# Mutations in an antibody Fv against a surface-adhesin protein E-like domain-containing protein

The target was a surface-adhesin protein E-like domain-containing protein from unclassified Betaproteobacteria.

Target sequence: MKKNKLKNFLFIGTLIFSPPTYAEFVWVHFSHNKVATFFYDPSTLKENKHFKDILILANYTKPNRSGEHSVIVKQKFDCKRARYKIMRLESHALKNGKGPVITEYPGQKQWRPVVSSTPDSDLLKIICLK

Starting Fv, numbered sequentially along each chain: VH: QVQLKESGPGLVAPSQSLSITCTVSGFSLTSYPVSWIRQPPGKGLEWLGVIISSGYKYYNSAFLSRLSISKDNSKSQVFLKMNSLQTDDTAIYYCVRISGPPMDVWGAGTTVTVSS VL: DVLMTQTPLSLPVSLGDQASISCRSSQSLDDPYLLPTLEWYLQKPGQSPQLLIYKISDRFSGVPDRFSGSGSGTDFTLKINRVEAEDLGLYYCFQTSIYTETFGGGTKLEIK

Predicted starting complex, target first:
Amino acid sequence: MKKNKLKNFLFIGTLIFSPPTYAEFVWVHFSHNKVATFFYDPSTLKENKHFKDILILANYTKPNRSGEHSVIVKQKFDCKRARYKIMRLESHALKNGKGPVITEYPGQKQWRPVVSSTPDSDLLKIICLK
Amino acid sequence: QVQLKESGPGLVAPSQSLSITCTVSGFSLTSYPVSWIRQPPGKGLEWLGVIISSGYKYYNSAFLSRLSISKDNSKSQVFLKMNSLQTDDTAIYYCVRISGPPMDVWGAGTTVTVSS
Amino acid sequence: DVLMTQTPLSLPVSLGDQASISCRSSQSLDDPYLLPTLEWYLQKPGQSPQLLIYKISDRFSGVPDRFSGSGSGTDFTLKINRVEAEDLGLYYCFQTSIYTETFGGGTKLEIK
């Protein structure tokens, strides 16, 4: 979720009934492979000691067999042990997490190692400060 | 009500081309992908490729040089073409609808025999 | 390409037995960016395959609850709690997370 909300509320009495704005994601590129380009939103980073939660966007270069064009993943990193866990995943019909949700996956219990030369290893280096 | 029906040549000589037409009813090709699958006699299932709603296509890497999939949305038809047939291309050929992730409705299949 | 290895190749059972079929992939299907799509199909003699399970564990409409799917990573299982005569046939796992999409080699569920 983006921190930068579009605020059209007036400090001095202009447009009173502007609808509430949702924060938009600010997707920052961090990796790519032959299947997708990967982004994260720094404003979604949540820290608890050496654990880091973050939203990751993968934009597919082409829509897949089910018409999915992007995926948003909430992922927890363990910076001490260099491992991660998928907390939630949803796929979307359009790039950038736009359009209808096609598939949802709930959180998983198991931790997985961050493998070198993967998008997860690139993001680990960014969000897990030494 | 959702139905797919394959129509192919039956018997084809080696080195010739295969053309199979999948005629669909009860759904639109603009909304659903269609996959092609084959099964050689006494053997397992083999994925050949898919054409998705937008017209993008994906092929089994083993067939990339000799397989093409196309469709005509207005005629509700999907086409499989395979060049340079050999006897081991003998199989039942299926077209299959994809609904979300799974292949939910299968055609009955059409048998293609490659023999001289 | 991803190789899908099914075991056993043949699974003889008595009616009412629990049956368990394993499917192992040569690569992890847990990549969150490729969506882990693992499916199970039954092909009865003389018929087209029919969908049983998708998304690893979701039963397709009309599939009895004696069928269950589970797994992650490289290891996936289809379980049949009490085998009935209508369950006999060839079972295939199928992965769609990684192109080329690939079937397992099949498992024949048959009467002892």

All structures and binding outcomes described here were computed, not measured.

## Trial 1. Heavy Y32→S

Heavy Y32, in CDR-H1, had no stable contact with the target. Predicted affinity after Y32→S was essentially unchanged, and the starting design remained the parent. Serine made no stable contact either, which probably explains why the ring was dispensable.

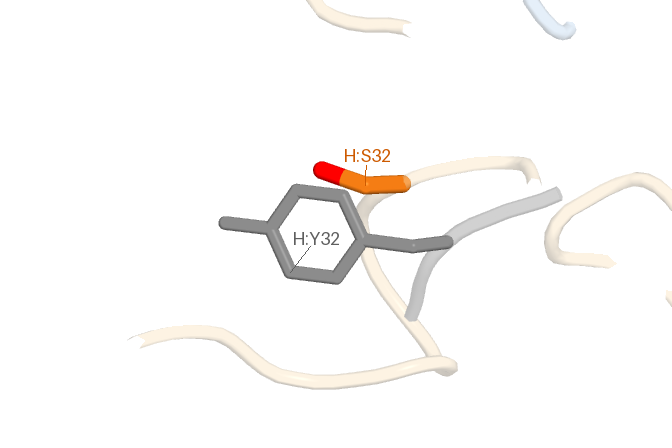
Heavy Y32→S, with the old side chain in gray and the new in orange; target residues, blue in other close-ups, are too distant to appear. The close-ups each come from a single predicted structure, whose polar contacts are dashed; the discussion ignores those that don't recur across predictions.

## Trial 2. Light Y33→M

Light Y33, in CDR-L1, lay against target F38, I56 and V73, and hydrogen-bonded to target D120 and, through its backbone, Y60. The binder with Y33→M was predicted to underperform the parent. Methionine could not be placed reliably, suggesting that this hydrophobic patch favored a rigid ring with a polar tip over a flexible chain.

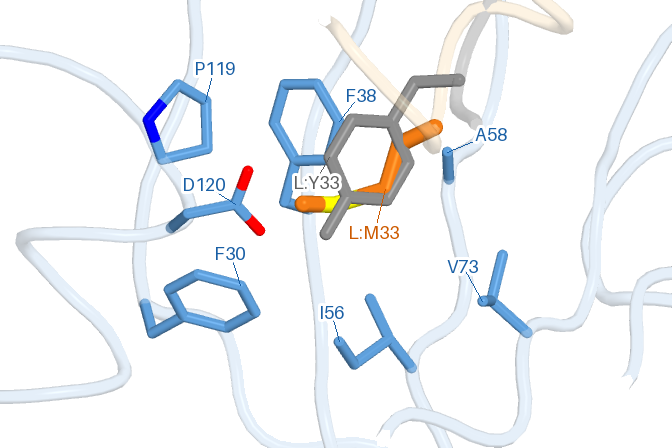
Light Y33→M with target F38, I56, V73 and D120.

## Trial 3. Light Y99→D

Light Y99, in CDR-L3, only grazed target R65. Carrying Y99→D, the modelled complex appeared far more stable than the parent, and the mutation was kept. Aspartate merely brushed target V35, but light I98 gained packing against target V35 and Y60, and heavy Y58 gained a hydrogen bond to the target K62 backbone. Removing the ring may have let neighboring residues settle closer.

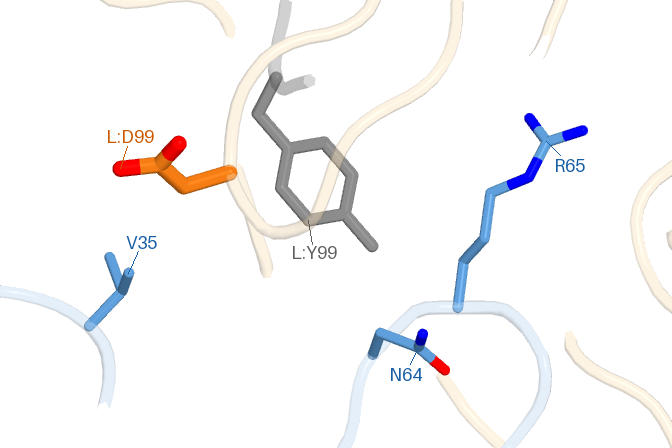
Light Y99→D with target V35, N64 and R65.

## Trial 4. Light L34→M

Light L34, in CDR-L1, rested against target V35. Judged against the parent, L34→M diminished predicted binding and was dropped. Methionine reached target Y60 as well as V35, but light D30 lost its packing against target R112. A branched side chain may have supported the loop better.

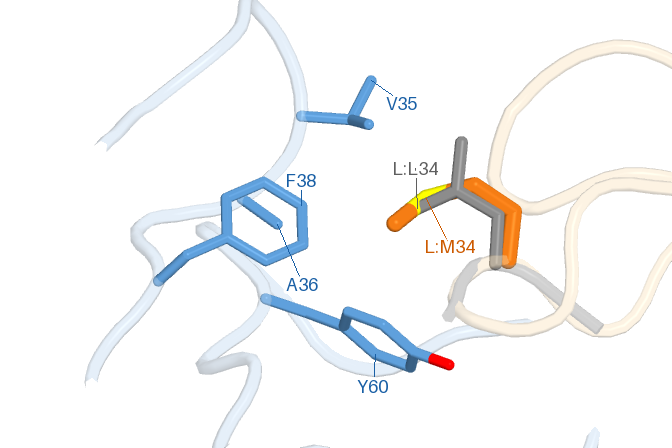
Light L34→M with target V35 and Y60.

## Trial 5. Heavy Y58→L

Heavy Y58, in CDR-H2, contacted target K62 and hydrogen-bonded to the backbone of K62 and P63. Predicted affinity improved after Y58→L, and this variant became the parent. Leucine packed against target K62 and N64, while heavy P33 gained contact with target S66. Light D30 lost packing against target R112, and light E101 its salt bridge to target R65. A compact aliphatic side chain perhaps fitted this target loop well enough to outweigh the lost polar bonds.

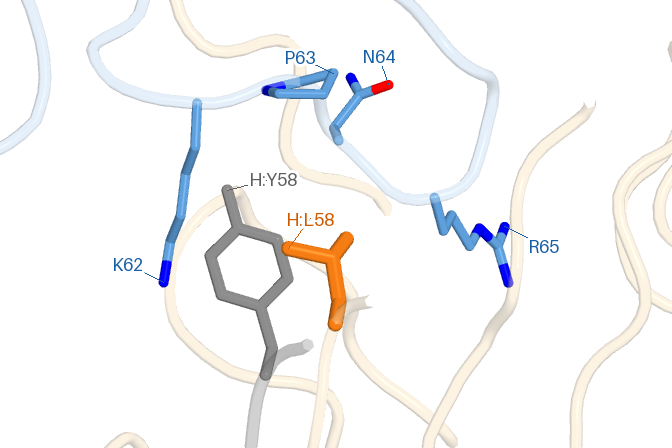
Heavy Y58→L with target K62, P63 and N64.

## Trial 6. Light D99→Y

Light D99 lightly touched target K34, V35 and K62. The binder with the reversion D99→Y was predicted to fall far short of the parent, so aspartate stayed. Tyrosine only skimmed target K62, and light I98 lost contact with target Y60. This supported an indirect effect on packing, although the nearby target lysines may also have favored a negative charge.

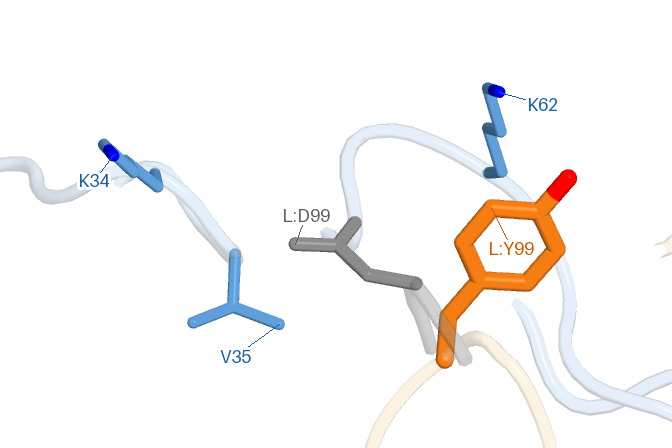
Light D99→Y with target K34, V35 and K62.

## Trial 7. Heavy P33→N

Heavy P33, in CDR-H1, sat against target S66. With P33→N, the modelled complex appeared about as stable as the parent, which was retained. Asparagine hydrogen-bonded to the target R65 backbone, and the backbones of heavy G100 and P101 bonded to target S66 and R65, respectively. Light E101 replaced light E39 as the salt-bridge partner of R65. The new bonds may only have repaid the cost of burying polar groups.

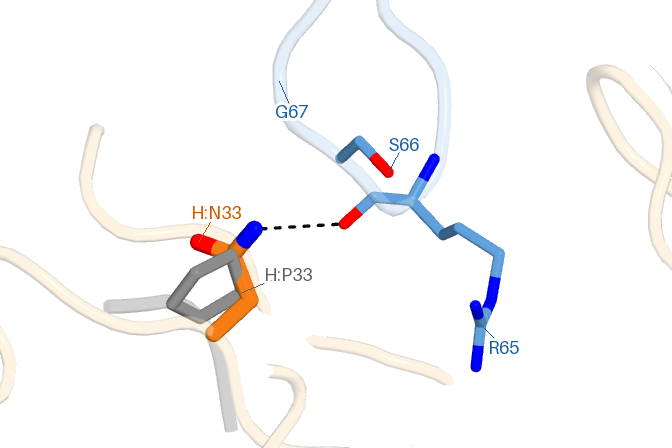
Heavy P33→N with target R65, S66 and G67.

## Trial 8. Light K55→Y

Light K55, in CDR-L2, lay against target Y105. Relative to the parent, K55→Y weakened predicted binding and was not kept. Tyrosine preserved that packing and added a hydrogen bond to Y105, but light L34 lost contact with target Y60. The bulkier ring may have displaced CDR-L1.

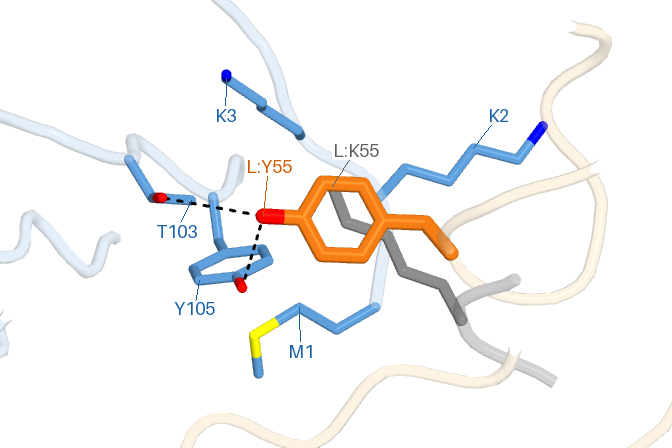
Light K55→Y with target T103 and Y105.

## Trial 9. Heavy L58→F

Heavy L58 contacted target K62 and N64. Predicted affinity fell sharply after L58→F, and leucine was retained. Phenylalanine added contact with target P63, and light E101 regained its salt bridge to target R65, so the contacts did not explain the decline. Since tyrosine also trailed leucine, the site probably accommodated aromatic rings poorly.

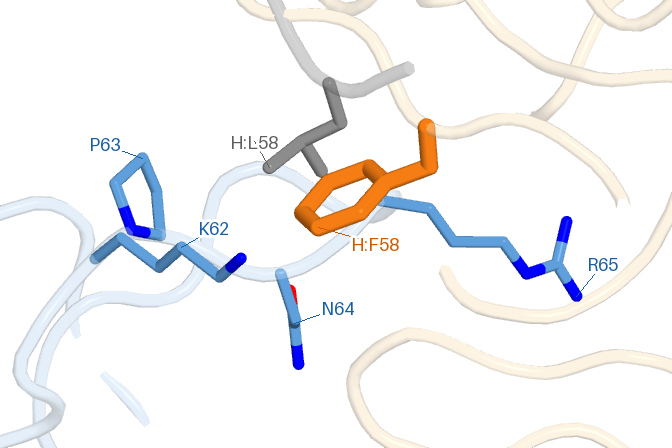
Heavy L58→F with target K62, P63 and N64.

## Trial 10. Heavy I98→Y

Heavy I98, in CDR-H3, packed against target R65. The binder with I98→Y was predicted to bind less well than the parent and was set aside. Tyrosine both touched and hydrogen-bonded to R65, and light D99 gained packing against target V35, but heavy P33 lost contact with target S66. The ring may have crowded the target loop.

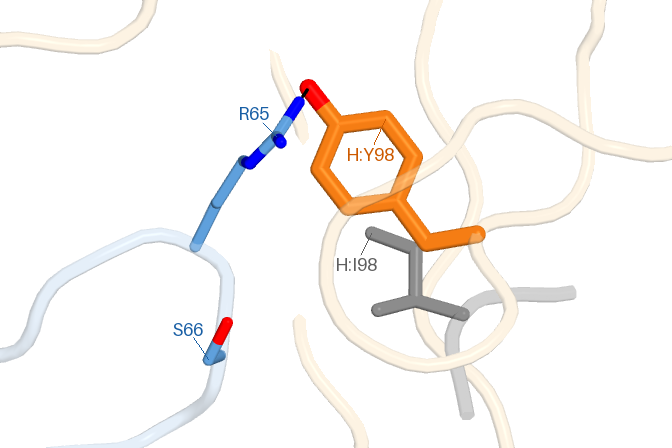
Heavy I98→Y with target R65 and S66.

## Trial 11. Light K55→I

Light K55 rested on target Y105. Carrying K55→I, the modelled complex appeared far less stable than the parent, so lysine stayed. Isoleucine made no persistent contact, and light L34 parted from target Y60, although light D30 gained a backbone hydrogen bond to target R112 and light I98 reached target N64. Lysine's length and flexibility may have offered a fit that neither isoleucine nor tyrosine could reproduce.

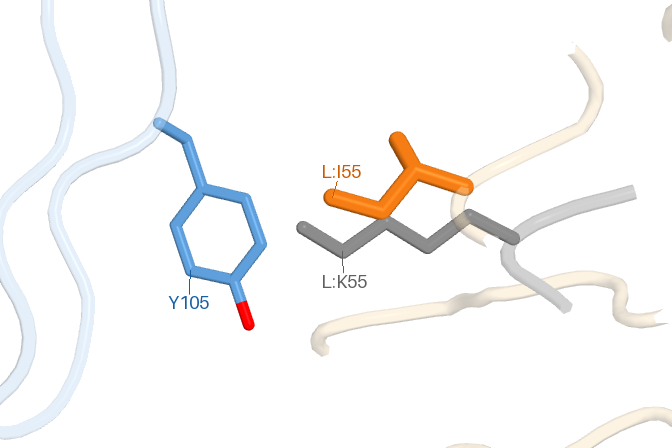
Light K55→I with target Y105.

## Trial 12. Heavy I98→P

Heavy I98 lay against target R65. Judged against the parent, I98→P greatly diminished predicted binding and was dropped. Proline still touched R65, and light D30 and I98 made the same gains as in trial 11, but heavy P33 lost contact with target S66. Proline's restricted backbone may have distorted CDR-H3.

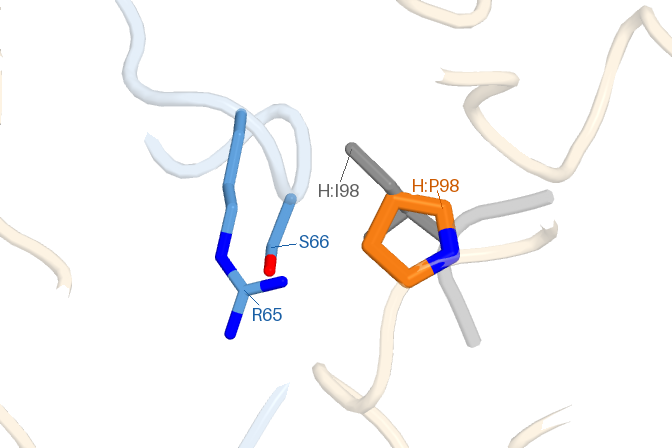
Heavy I98→P with target R65 and S66.

## Trial 13. Light L34→I

In this parent, light L34 contacted target V35 and Y60. Predicted affinity after L34→I was about the same, and leucine was retained. Isoleucine preserved both contacts. Methionine had also reached both yet fared worse, so branched shape probably mattered more than reach.

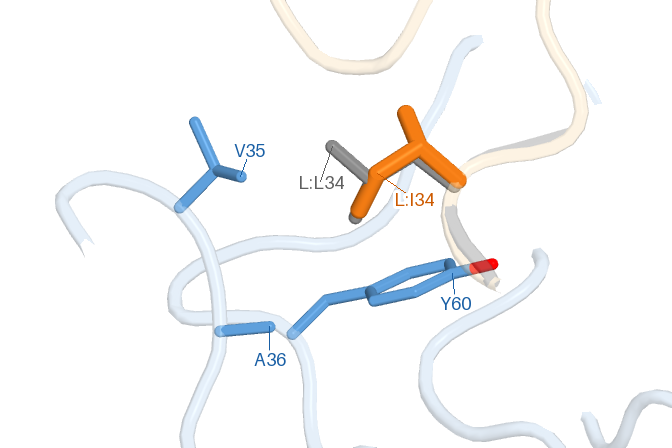
Light L34→I with target V35, A36 and Y60.

## Trial 14. Heavy P33→F

Heavy P33 touched target S66. The binder with P33→F was predicted to underperform the parent by a wide margin and was discarded. Phenylalanine spread over target R65, S66 and G67, while heavy I52 lost its packing against R65. The site apparently had room for proline or asparagine but not for a large aromatic group.

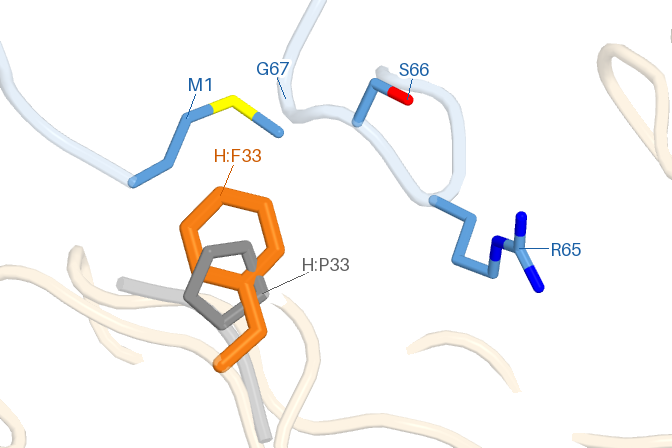
Heavy P33→F with target R65, S66 and G67.

## Trial 15. Light L35→W

Light L35, in CDR-L1, packed against target L89. With L35→W, the modelled complex appeared much less stable than the parent, so leucine stayed. Tryptophan lay against target E68 instead. Probably too large for the original site, it traded a hydrophobic partner for a charged one.

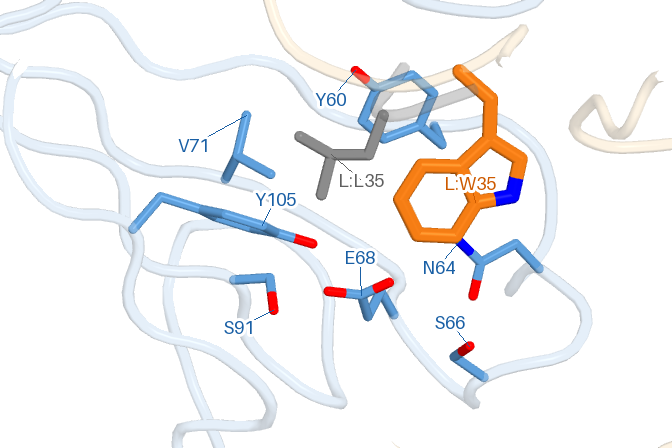
Light L35→W with target Y60, E68, V71 and Y105.

## Trial 16. Light P32→V

Light P32, in CDR-L1, contacted target Y84 and I86. Relative to the parent, P32→V improved predicted binding and was carried forward. Valine packed against target I86 and Y105. Light Y33 gained contact with target V71 and I86 but lost its packing and hydrogen bond with D120; light L35 reached target Y60, and light L34 left target V35. Releasing proline's constraint may have let the loop settle onto the hydrophobic strands.

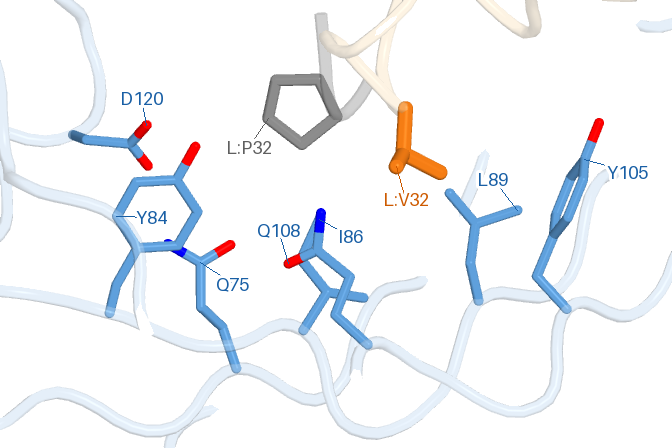
Light P32→V with target Y84, I86 and Y105.

## Trial 17. Light D99→Y

Light D99 now packed against target V35. Predicted affinity dropped steeply after D99→Y, and aspartate was retained. Tyrosine only grazed target K62. Heavy Y56, light Y33 and light L35 lost contact with target K62, I86 and Y60, respectively. Light Y33 recovered its hydrogen bond to target D120, and light L34 and K55 regained target Y60 and Y105, apparently without compensating. Tyrosine again seemed to shift the wider interface unfavorably.

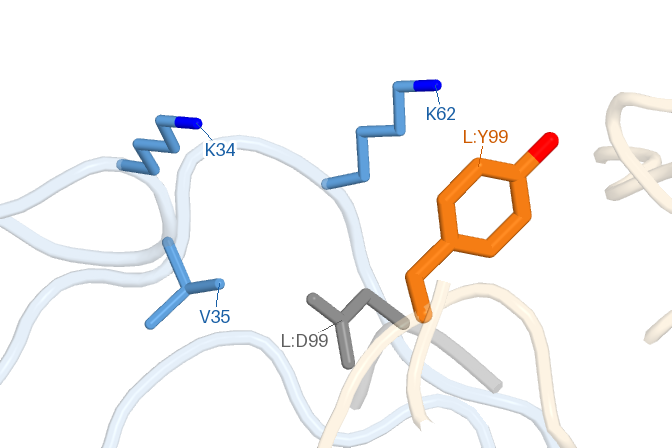
Light D99→Y with target K34, V35 and K62.

## Final design and target preferences

The best design came from trial 16 and combined heavy Y58→L with light P32→V and Y99→D. It was predicted to bind far better than the starting Fv, with a confidently modelled interface.

Final sequence: VH: QVQLKESGPGLVAPSQSLSITCTVSGFSLTSYPVSWIRQPPGKGLEWLGVIISSGYKLYNSAFLSRLSISKDNSKSQVFLKMNSLQTDDTAIYYCVRISGPPMDVWGAGTTVTVSS VL: DVLMTQTPLSLPVSLGDQASISCRSSQSLDDVYLLPTLEWYLQKPGQSPQLLIYKISDRFSGVPDRFSGSGSGTDFTLKINRVEAEDLGLYYCFQTSIDTETFGGGTKLEIK

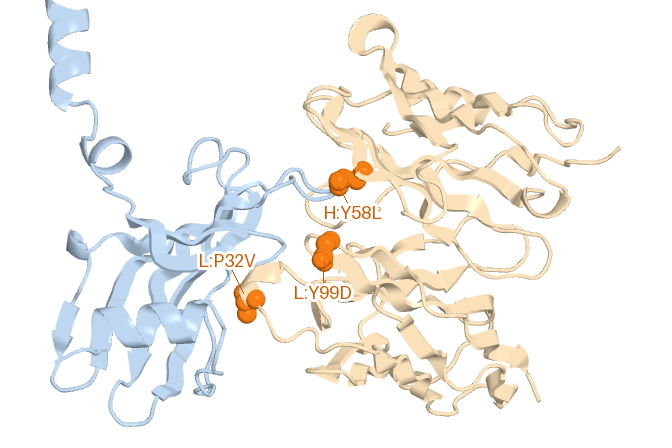
The final complex, with the target in pale blue, the binder in pale orange and the mutated side chains as orange spheres.

The predictions favored a binder that engaged two target regions. On the hydrophobic strands, light Y33 covered target F38, I56, A58, V71, V73 and I86 and hydrogen-bonded to Y60 and Q75. The preferred light-chain residues around this aromatic anchor were branched and aliphatic: valine at 32, leucine or isoleucine at 34, and leucine at 35. Light D30 added a salt bridge to target R112.

On the target K62–G67 loop, R65 was surrounded by heavy V50, I52, I98 and P102 and light T96, and formed a salt bridge with light E39. Heavy Y56 and L58 and light I98 covered adjacent residues. The predictions favored aliphatic side chains at heavy 58 and 98 and a small residue at heavy 33. They also favored aspartate at light 99 and lysine at light 55, despite little direct contact.

The changes to avoid, according to the predictions, were aromatic rings at heavy 33, 58 and 98 or light 35, 55 and 99, methionine at light 33 or 34, isoleucine at light 55, and proline at heavy 98. Additional contacts or hydrogen bonds at the mutated residue did not by themselves ensure better predicted binding.